The target was a bacterial DUF2185 domain-containing protein. Its site for the nanobody binder was a set of strands bearing aromatic, aliphatic and polar side chains, bordered by loops and acidic helical residues.

Target sequence: MRNKKFPFSDAPNTACFTCCHVLEENKPILYVSYDEDGYWQFLCGGNHKEEDARVVSLVSILNIDETMGDLAELDYGECAEAESITSDWIVSRMNK

Starting nanobody: QVQLVESGGGMVQPGGSLRLSCAASGFTFGDYQMHWVRRAPGKGPEWVSTISSSGGKTYYADSVKGRFTISRDNAKNTLYLQMNSLKPEDTALYYCAKIGLGSRGNHESNSYWGQGTQVTVSS

Folding the sequences together gives this model.
Amino acid sequence: MRNKKFPFSDAPNTACFTCCHVLEENKPILYVSYDEDGYWQFLCGGNHKEEDARVVSLVSILNIDETMGDLAELDYGECAEAESITSDWIVSRMNK
Amino acid sequence: QVQLVESGGGMVQPGGSLRLSCAASGFTFGDYQMHWVRRAPGKGPEWVSTISSSGGKTYYADSVKGRFTISRDNAKNTLYLQMNSLKPEDTALYYCAKIGLGSRGNHESNSYWGQGTQVTVSS
Repeated sequence: MRNKKFPFSDAPNTACFTCCHVLEENKPILYVSYDEDGYWQFLCGGNHKEEDARVVSLVSILNIDETMGDLAELDYGECAEAESITSDWIVSRMNK
Repeated sequence: QVQLVESGGGMVQPGGSLRLSCAASGFTFGDYQMHWVRRAPGKGPEWVSTISSSGGKTYYADSVKGRFTISRDNAKNTLYLQMNSLKPEDTALYYCAKIGLGSRGNHESNSYWGQGTQVTVSS
């Protein structure tokens, strides 16, 4: 049977991190990381304090911005950045 | 330097309970939200639960909601996970974690893990 496949290898209800700026202030997601420990972060383009962190499900991220599925193939230790919602994503390796 | 040391794991029968602890040092524990994550054999990390720095907000994976309770004691620099109604699928190595948020232009990984404590649920 053909169903639309969830774009991430993680389950849709997997907890991931976002910031209050994305979730509560509607800022665009401009920074995405998949760190070496297997955690996804989907953040605005600004600076963050630890208290800015919010936990949502991975499927909730797609409800906010369906284009996040295009980044589902990031490898461990990679991040992607965009200058704006119309800019290309630039993928790079996270520092240790 | 950040240290996280998990304890309290063991073998239990289905339906049993365990309480995990995580002793934290090397940072101001009360300033940071904390997480429990587990890794079953042959699988990647699975988020279990998250607690805010003050302990006022808690989050759980659907697979553990209603059975597990995360808590913290900031005076003792200790994170806890009370696990009730354990199932064989809860078998895993359980880690506490401190997660750092990234920023544009700052690609550093600031996340830390302990060595984990084994939970085995079998009849």

All structures and changes in binding were computed from modelled interfaces, not measured. Numbering is sequential along each chain rather than by an antibody scheme, and residues belong to the binder unless labelled as the target's.

The first design introduced D31E/Y32L into CDR1, where D31 had no stable contact and Y32 lay against target E50. Predicted binding was essentially unchanged, and the start remained the running best. L32 kept the contact and E31 made none, suggesting that this packing did not require a ring.

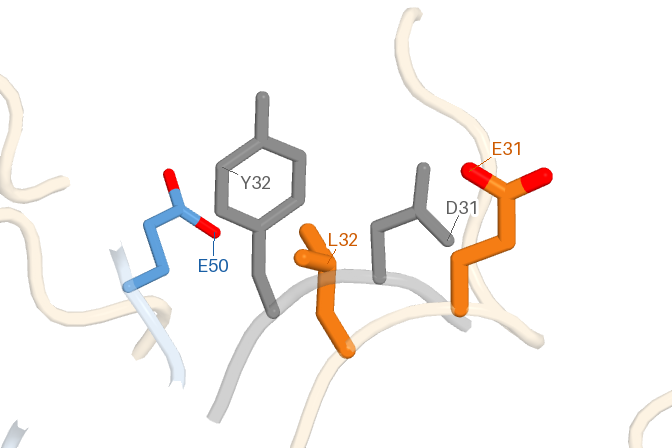
D31E/Y32L beside target E50, with old side chains gray, new ones orange and target residues blue. These views use one predicted model apiece and draw its polar contacts as dashes; the text goes by what most predictions agree on, which may be fewer bonds.

Y32H/G102N changed the same tyrosine and a CDR3 glycine whose backbone hydrogen-bonded to target Q41 and H48. The pair was predicted to stabilize the complex and became the running best. H32 hydrogen-bonded to target E50, while N102 kept the backbone bond to target Q41 and added bonds to target Y31, S33 and D35. Both side chains plausibly suited their polar surroundings, although their contributions were not separated.

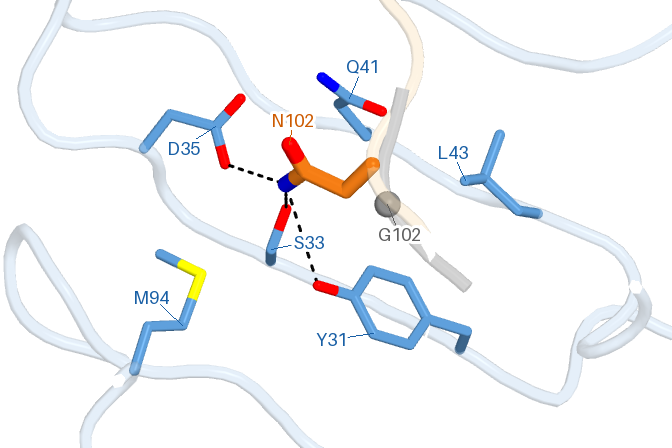
G102N among target Y31, S33, D35 and Q41.

H32Y/H107K/S109R replaced the histidine bonded to target E50, another resting on target M94, and a serine grazing target D37. Predicted binding was weaker. In a shifted pose, K107 bonded to target S92 and N95, and R109 formed a salt bridge with target D37. Y32 only packed against target E50, and losing that hydrogen bond and neighbouring CDR1 contacts may have outweighed the gains.

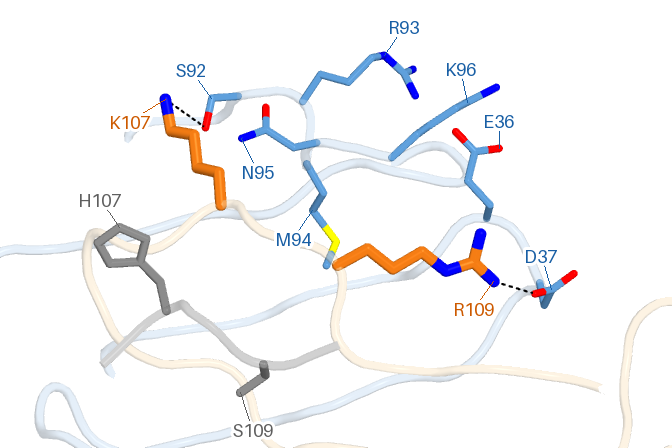
H107K/S109R near target D37, S92 and N95, with the old binder superposed on the new pose.

In S52E/S103I, the CDR2 serine had no steady partner and the CDR3 serine brushed target Y31. This design was expected to be a weaker binder. Neither new residue gained a contact, and H35 left target A53 as the pose moved. The local contacts offered no clear cause.

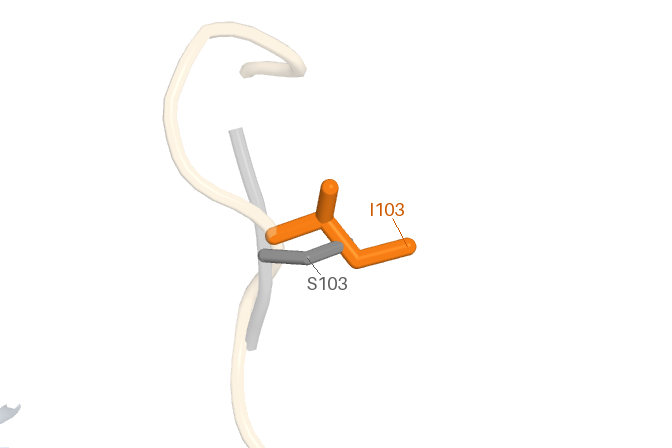
S103I, with no target residue near enough to draw.

G30S/Q33A/S103T altered the non-contacting G30, the serine near target Y31, and Q33, which lay against target E50 and E51 and made a backbone bond to the former. Predicted binding was stronger, and all three substitutions entered the running best. A33 and T103 touched the target only lightly, but the binder resettled, with D31 bonding to the backbone of target E51 and H35 meeting target R54 and V55. A smaller residue 33 may have allowed this, though it was not tested alone.

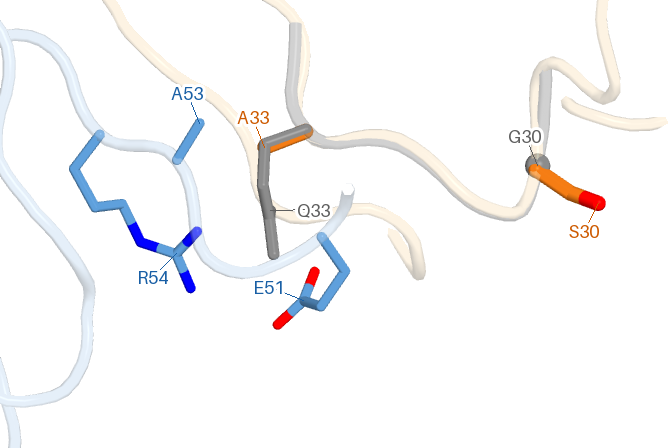
G30S/Q33A with target E51, A53 and R54, the old binder overlaid on the new pose.

A33Q/N102S exchanged the lightly contacting alanine and the asparagine bonded to target Y31, S33, D35 and Q41. It was predicted to destabilize the complex greatly. S102 retained the backbone bond but no side-chain bonds, probably being too short to reach those partners, and Q33 merely skimmed target E50.

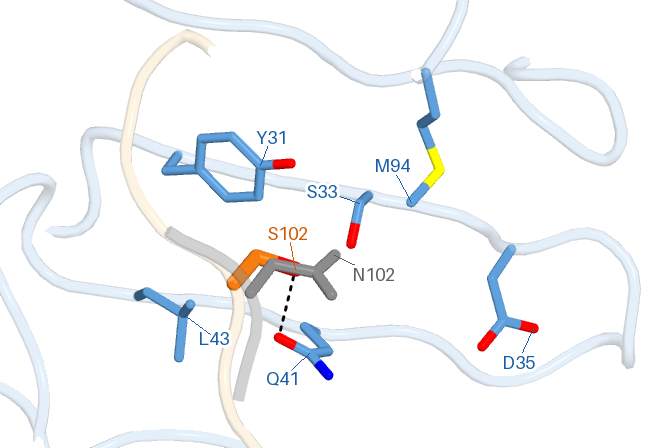
N102S with target Y31, S33, D35 and Q41.

S54D/S111T involved a CDR2 serine without stable contacts and a CDR3 serine just reaching target F17. Predicted binding was much stronger, making this the running best. D54 remained unengaged, whereas T111 packed against target F17 and Y39, whose rings plausibly welcomed its extra methyl group. The pose also adjusted so that A33 and H35 hydrogen-bonded to target E50. The gain could not be assigned to either substitution alone.

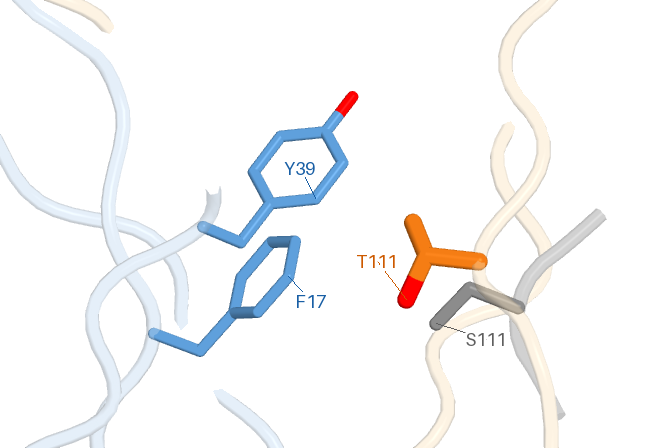
S111T beside target F17 and Y39.

I99L/R104H changed an isoleucine seated on target F17 and A53 and an arginine loosely touching target Y31, N47 and E81. A far weaker binder was expected. H104 bonded to the backbone of target L30 and A82, but L99 traded target A53 for Y39, and CDR1 lost contacts with target E50 and E51. The new interactions apparently did not repay the displacement.

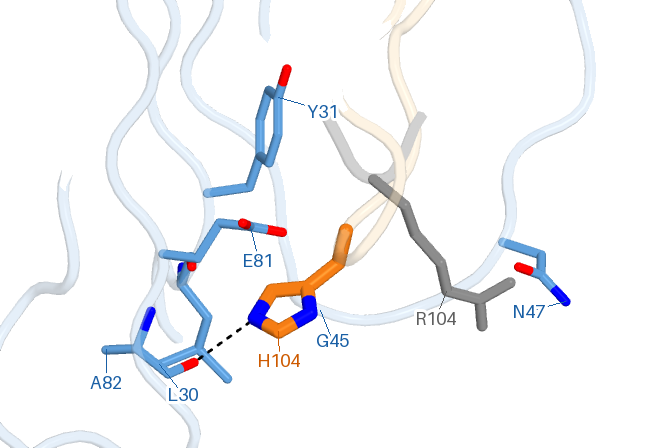
R104H among target L30, Y31, E81 and A82.

Before H35G/L101N, H35 bonded to the backbone of target E50 and touched target A53, while L101 nestled among target L43, H48 and A53. Predicted binding fell sharply. No reliable pose emerged, so new contacts could not be read. Removing the histidine side chain and placing an amide in a largely nonpolar recess could each have been costly.

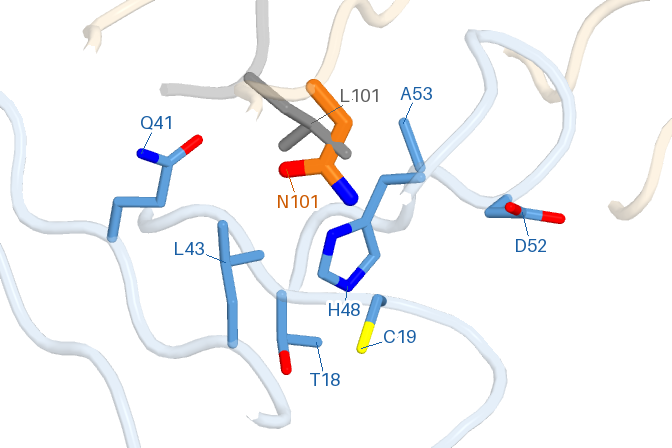
L101N with target L43, H48, D52 and A53.

A33Q/N102L replaced the alanine now lying against target E50 and E51 and the asparagine bonded to target S33 and D35. The complex was predicted to be strongly destabilized. L102 packed against target Y31, Q41 and M94 but could not supply side-chain hydrogen bonds. Q33 bonded to the backbone of target E50 while H35 lost its hold there, so either change may have contributed.

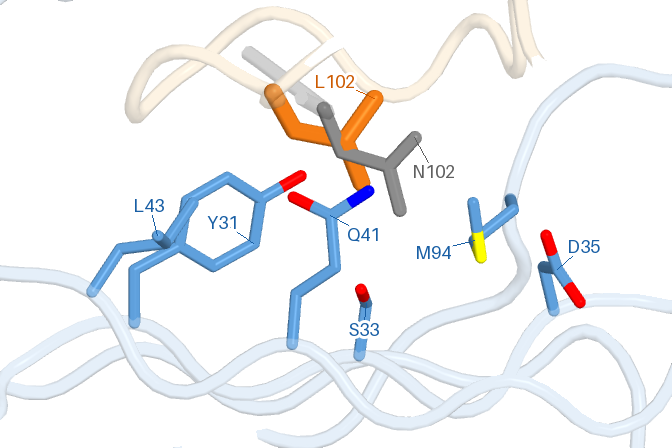
N102L among target Y31, S33, D35, Q41 and M94.

H32Y/K57R/N102P altered that asparagine, the histidine bonded to target E50, and a lysine salt-bridged to target E51 near target K49. Predicted binding was far weaker. The binder could not be placed with confidence, leaving the cause uncertain, although proline lacks both a backbone NH and a polar side chain.

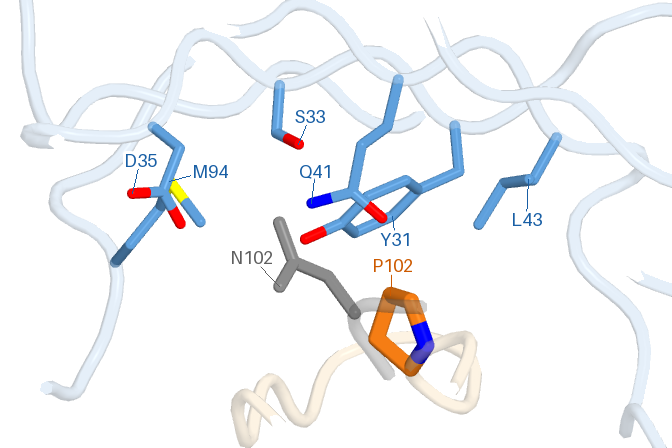
N102P with target Y31, S33, D35 and Q41.

A33F/G100D enlarged two small residues whose backbones bonded to target E50 and Q41, respectively. The result was expected to bind much more weakly. D100 kept its backbone bond but brought negative charge near target E50, and F33 made only glancing contacts in an altered pose. Repulsion and crowding were both plausible causes.

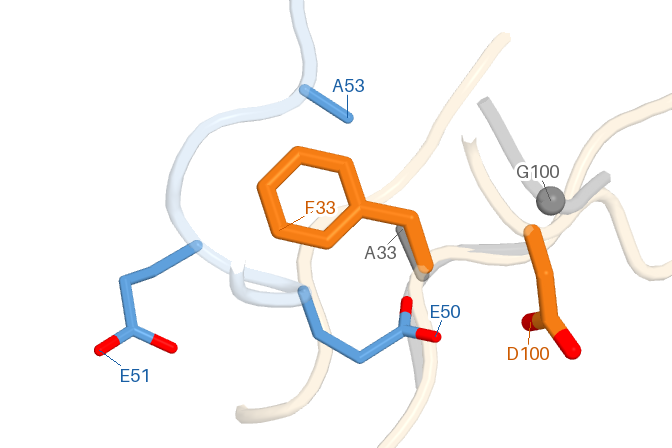
A33F/G100D near target E50, E51 and A53, with the old binder superposed on the new pose.

H32Y/A33Q/N102P combined changes to the CDR1 pair holding target E50 and the asparagine bonded to target S33, D35 and Q41. It was predicted to destabilize the complex severely. Y32 and Q33 rested on target E50, and P102 on target Y31 and L43, but none formed hydrogen bonds. Packing alone seemed a poor replacement.

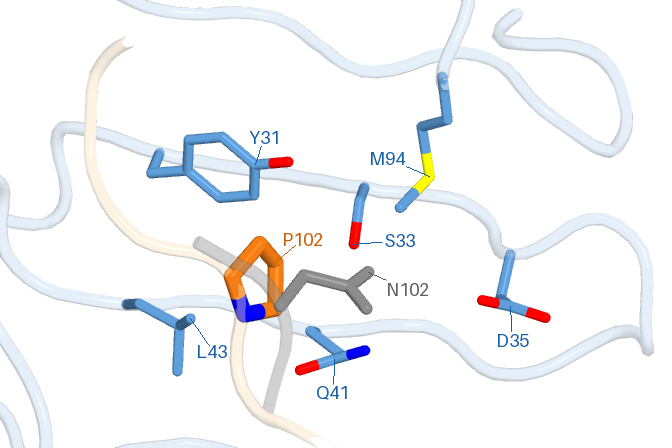
N102P beside target Y31, Q41 and L43.

N102L/T111S changed the same asparagine and the threonine against target F17 and Y39. Predicted binding weakened. L102 lacked the bonds to target S33 and D35, S111 no longer reached target Y39, and G105 and N106 lost bonds to target N95. These losses were consistent with roles for both the amide and the methyl group.

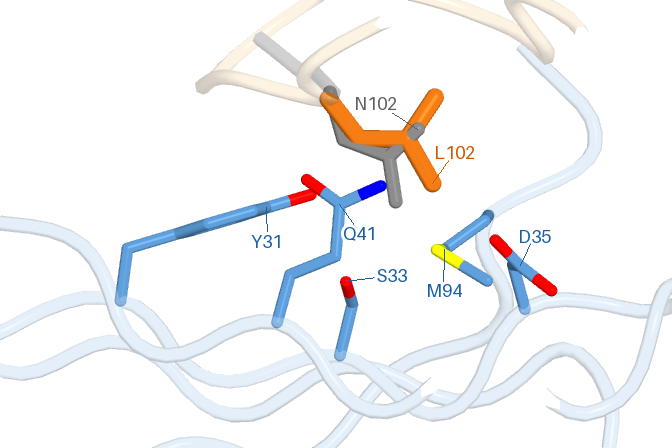
N102L with target S33, D35, Q41 and M94.

In S52L/N106S, the original serine grazed target E51 and the asparagine hydrogen-bonded to target N95. This was expected to be a much weaker binder. L52 found no stable partner and S106 only brushed target Y31. The lost bond may have mattered, as may the accompanying movement that separated H35 from target E50 and A53.

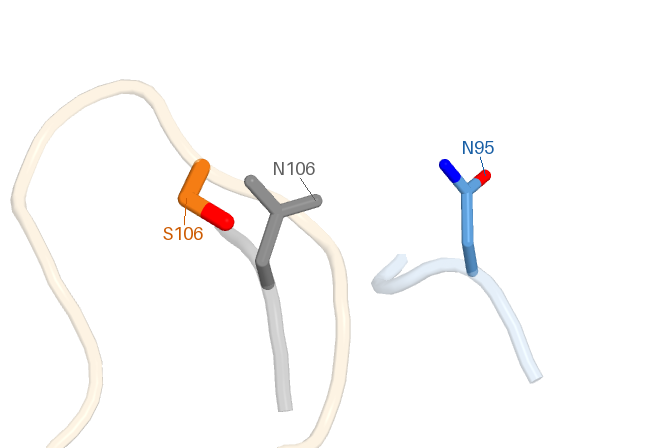
N106S near target N95.

A33Q/K57R lengthened the alanine against target E50 and E51 and the lysine paired with target E51. Predicted binding dropped steeply. Both new residues preserved those interactions, so their own contacts did not explain the result. H32 lost its packing and H35 its bond at target E50, however, hinting that the added bulk disturbed neighbouring residues.

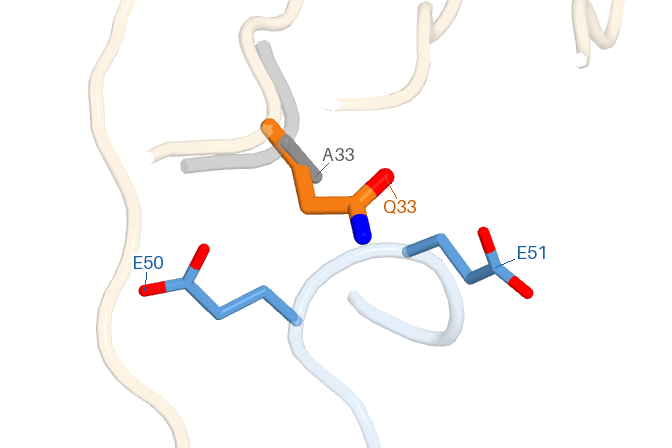
A33Q beside target E50 and E51.

H32I/A33K replaced the adjacent residues that hydrogen-bonded to target E50. A large destabilization was predicted. I32 could only pack there, K33 approached the like-charged target R54, and H35 again lost its contacts as the binder moved. Despite the nearby acidic residues, a long cation appeared to fit poorly.

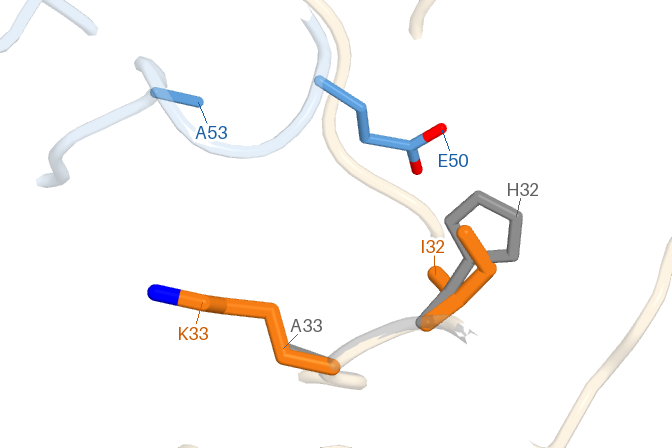
H32I/A33K near target E50 and A53, with the old binder overlaid on the new pose.

The best design overall carried G30S/Y32H/Q33A/S54D/G102N/S103T/S111T. Its interface was modelled with confidence, and its predicted binding was far stronger than that of the start.

Final sequence: QVQLVESGGGMVQPGGSLRLSCAASGFTFSDHAMHWVRRAPGKGPEWVSTISSDGGKTYYADSVKGRFTISRDNAKNTLYLQMNSLKPEDTALYYCAKIGLNTRGNHESNTYWGQGTQVTVSS

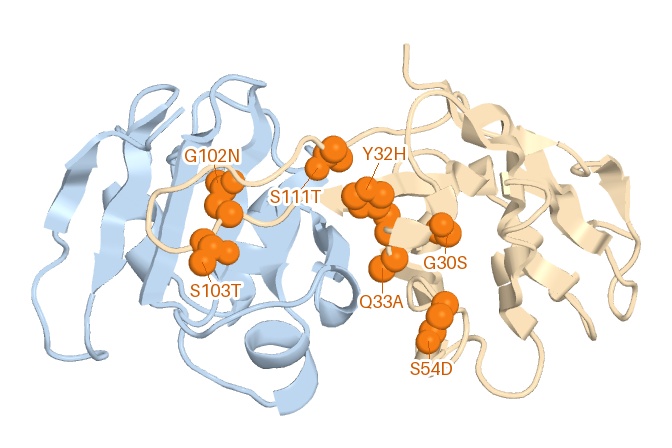
The whole final complex, with the target pale blue, the binder pale orange and side chains differing from the start as orange spheres.

Overall, the predictions favored a CDR3 that matched each patch of the site: I99 and T111 against target F17, a hydrophobic L101 by target L43 and A53, an amide at 102 for target S33 and D35, and hydrogen bonds from residues 105 to 107 to target N95. In CDR1 they favored histidines at 32 and 35 bonding to target E50, with a small residue at 33. K57 and Y59 engaged target E51, while framework V37, P45 and W113 covered target V55.

Because substitutions came in groups, these individual preferences remained inferences. The predictions disfavored designs with bulk at 33, an acid at 100, a polar residue at 101, or serine, leucine or proline at 102, as well as those that gained contacts elsewhere while pulling H35 away from target E50 and A53.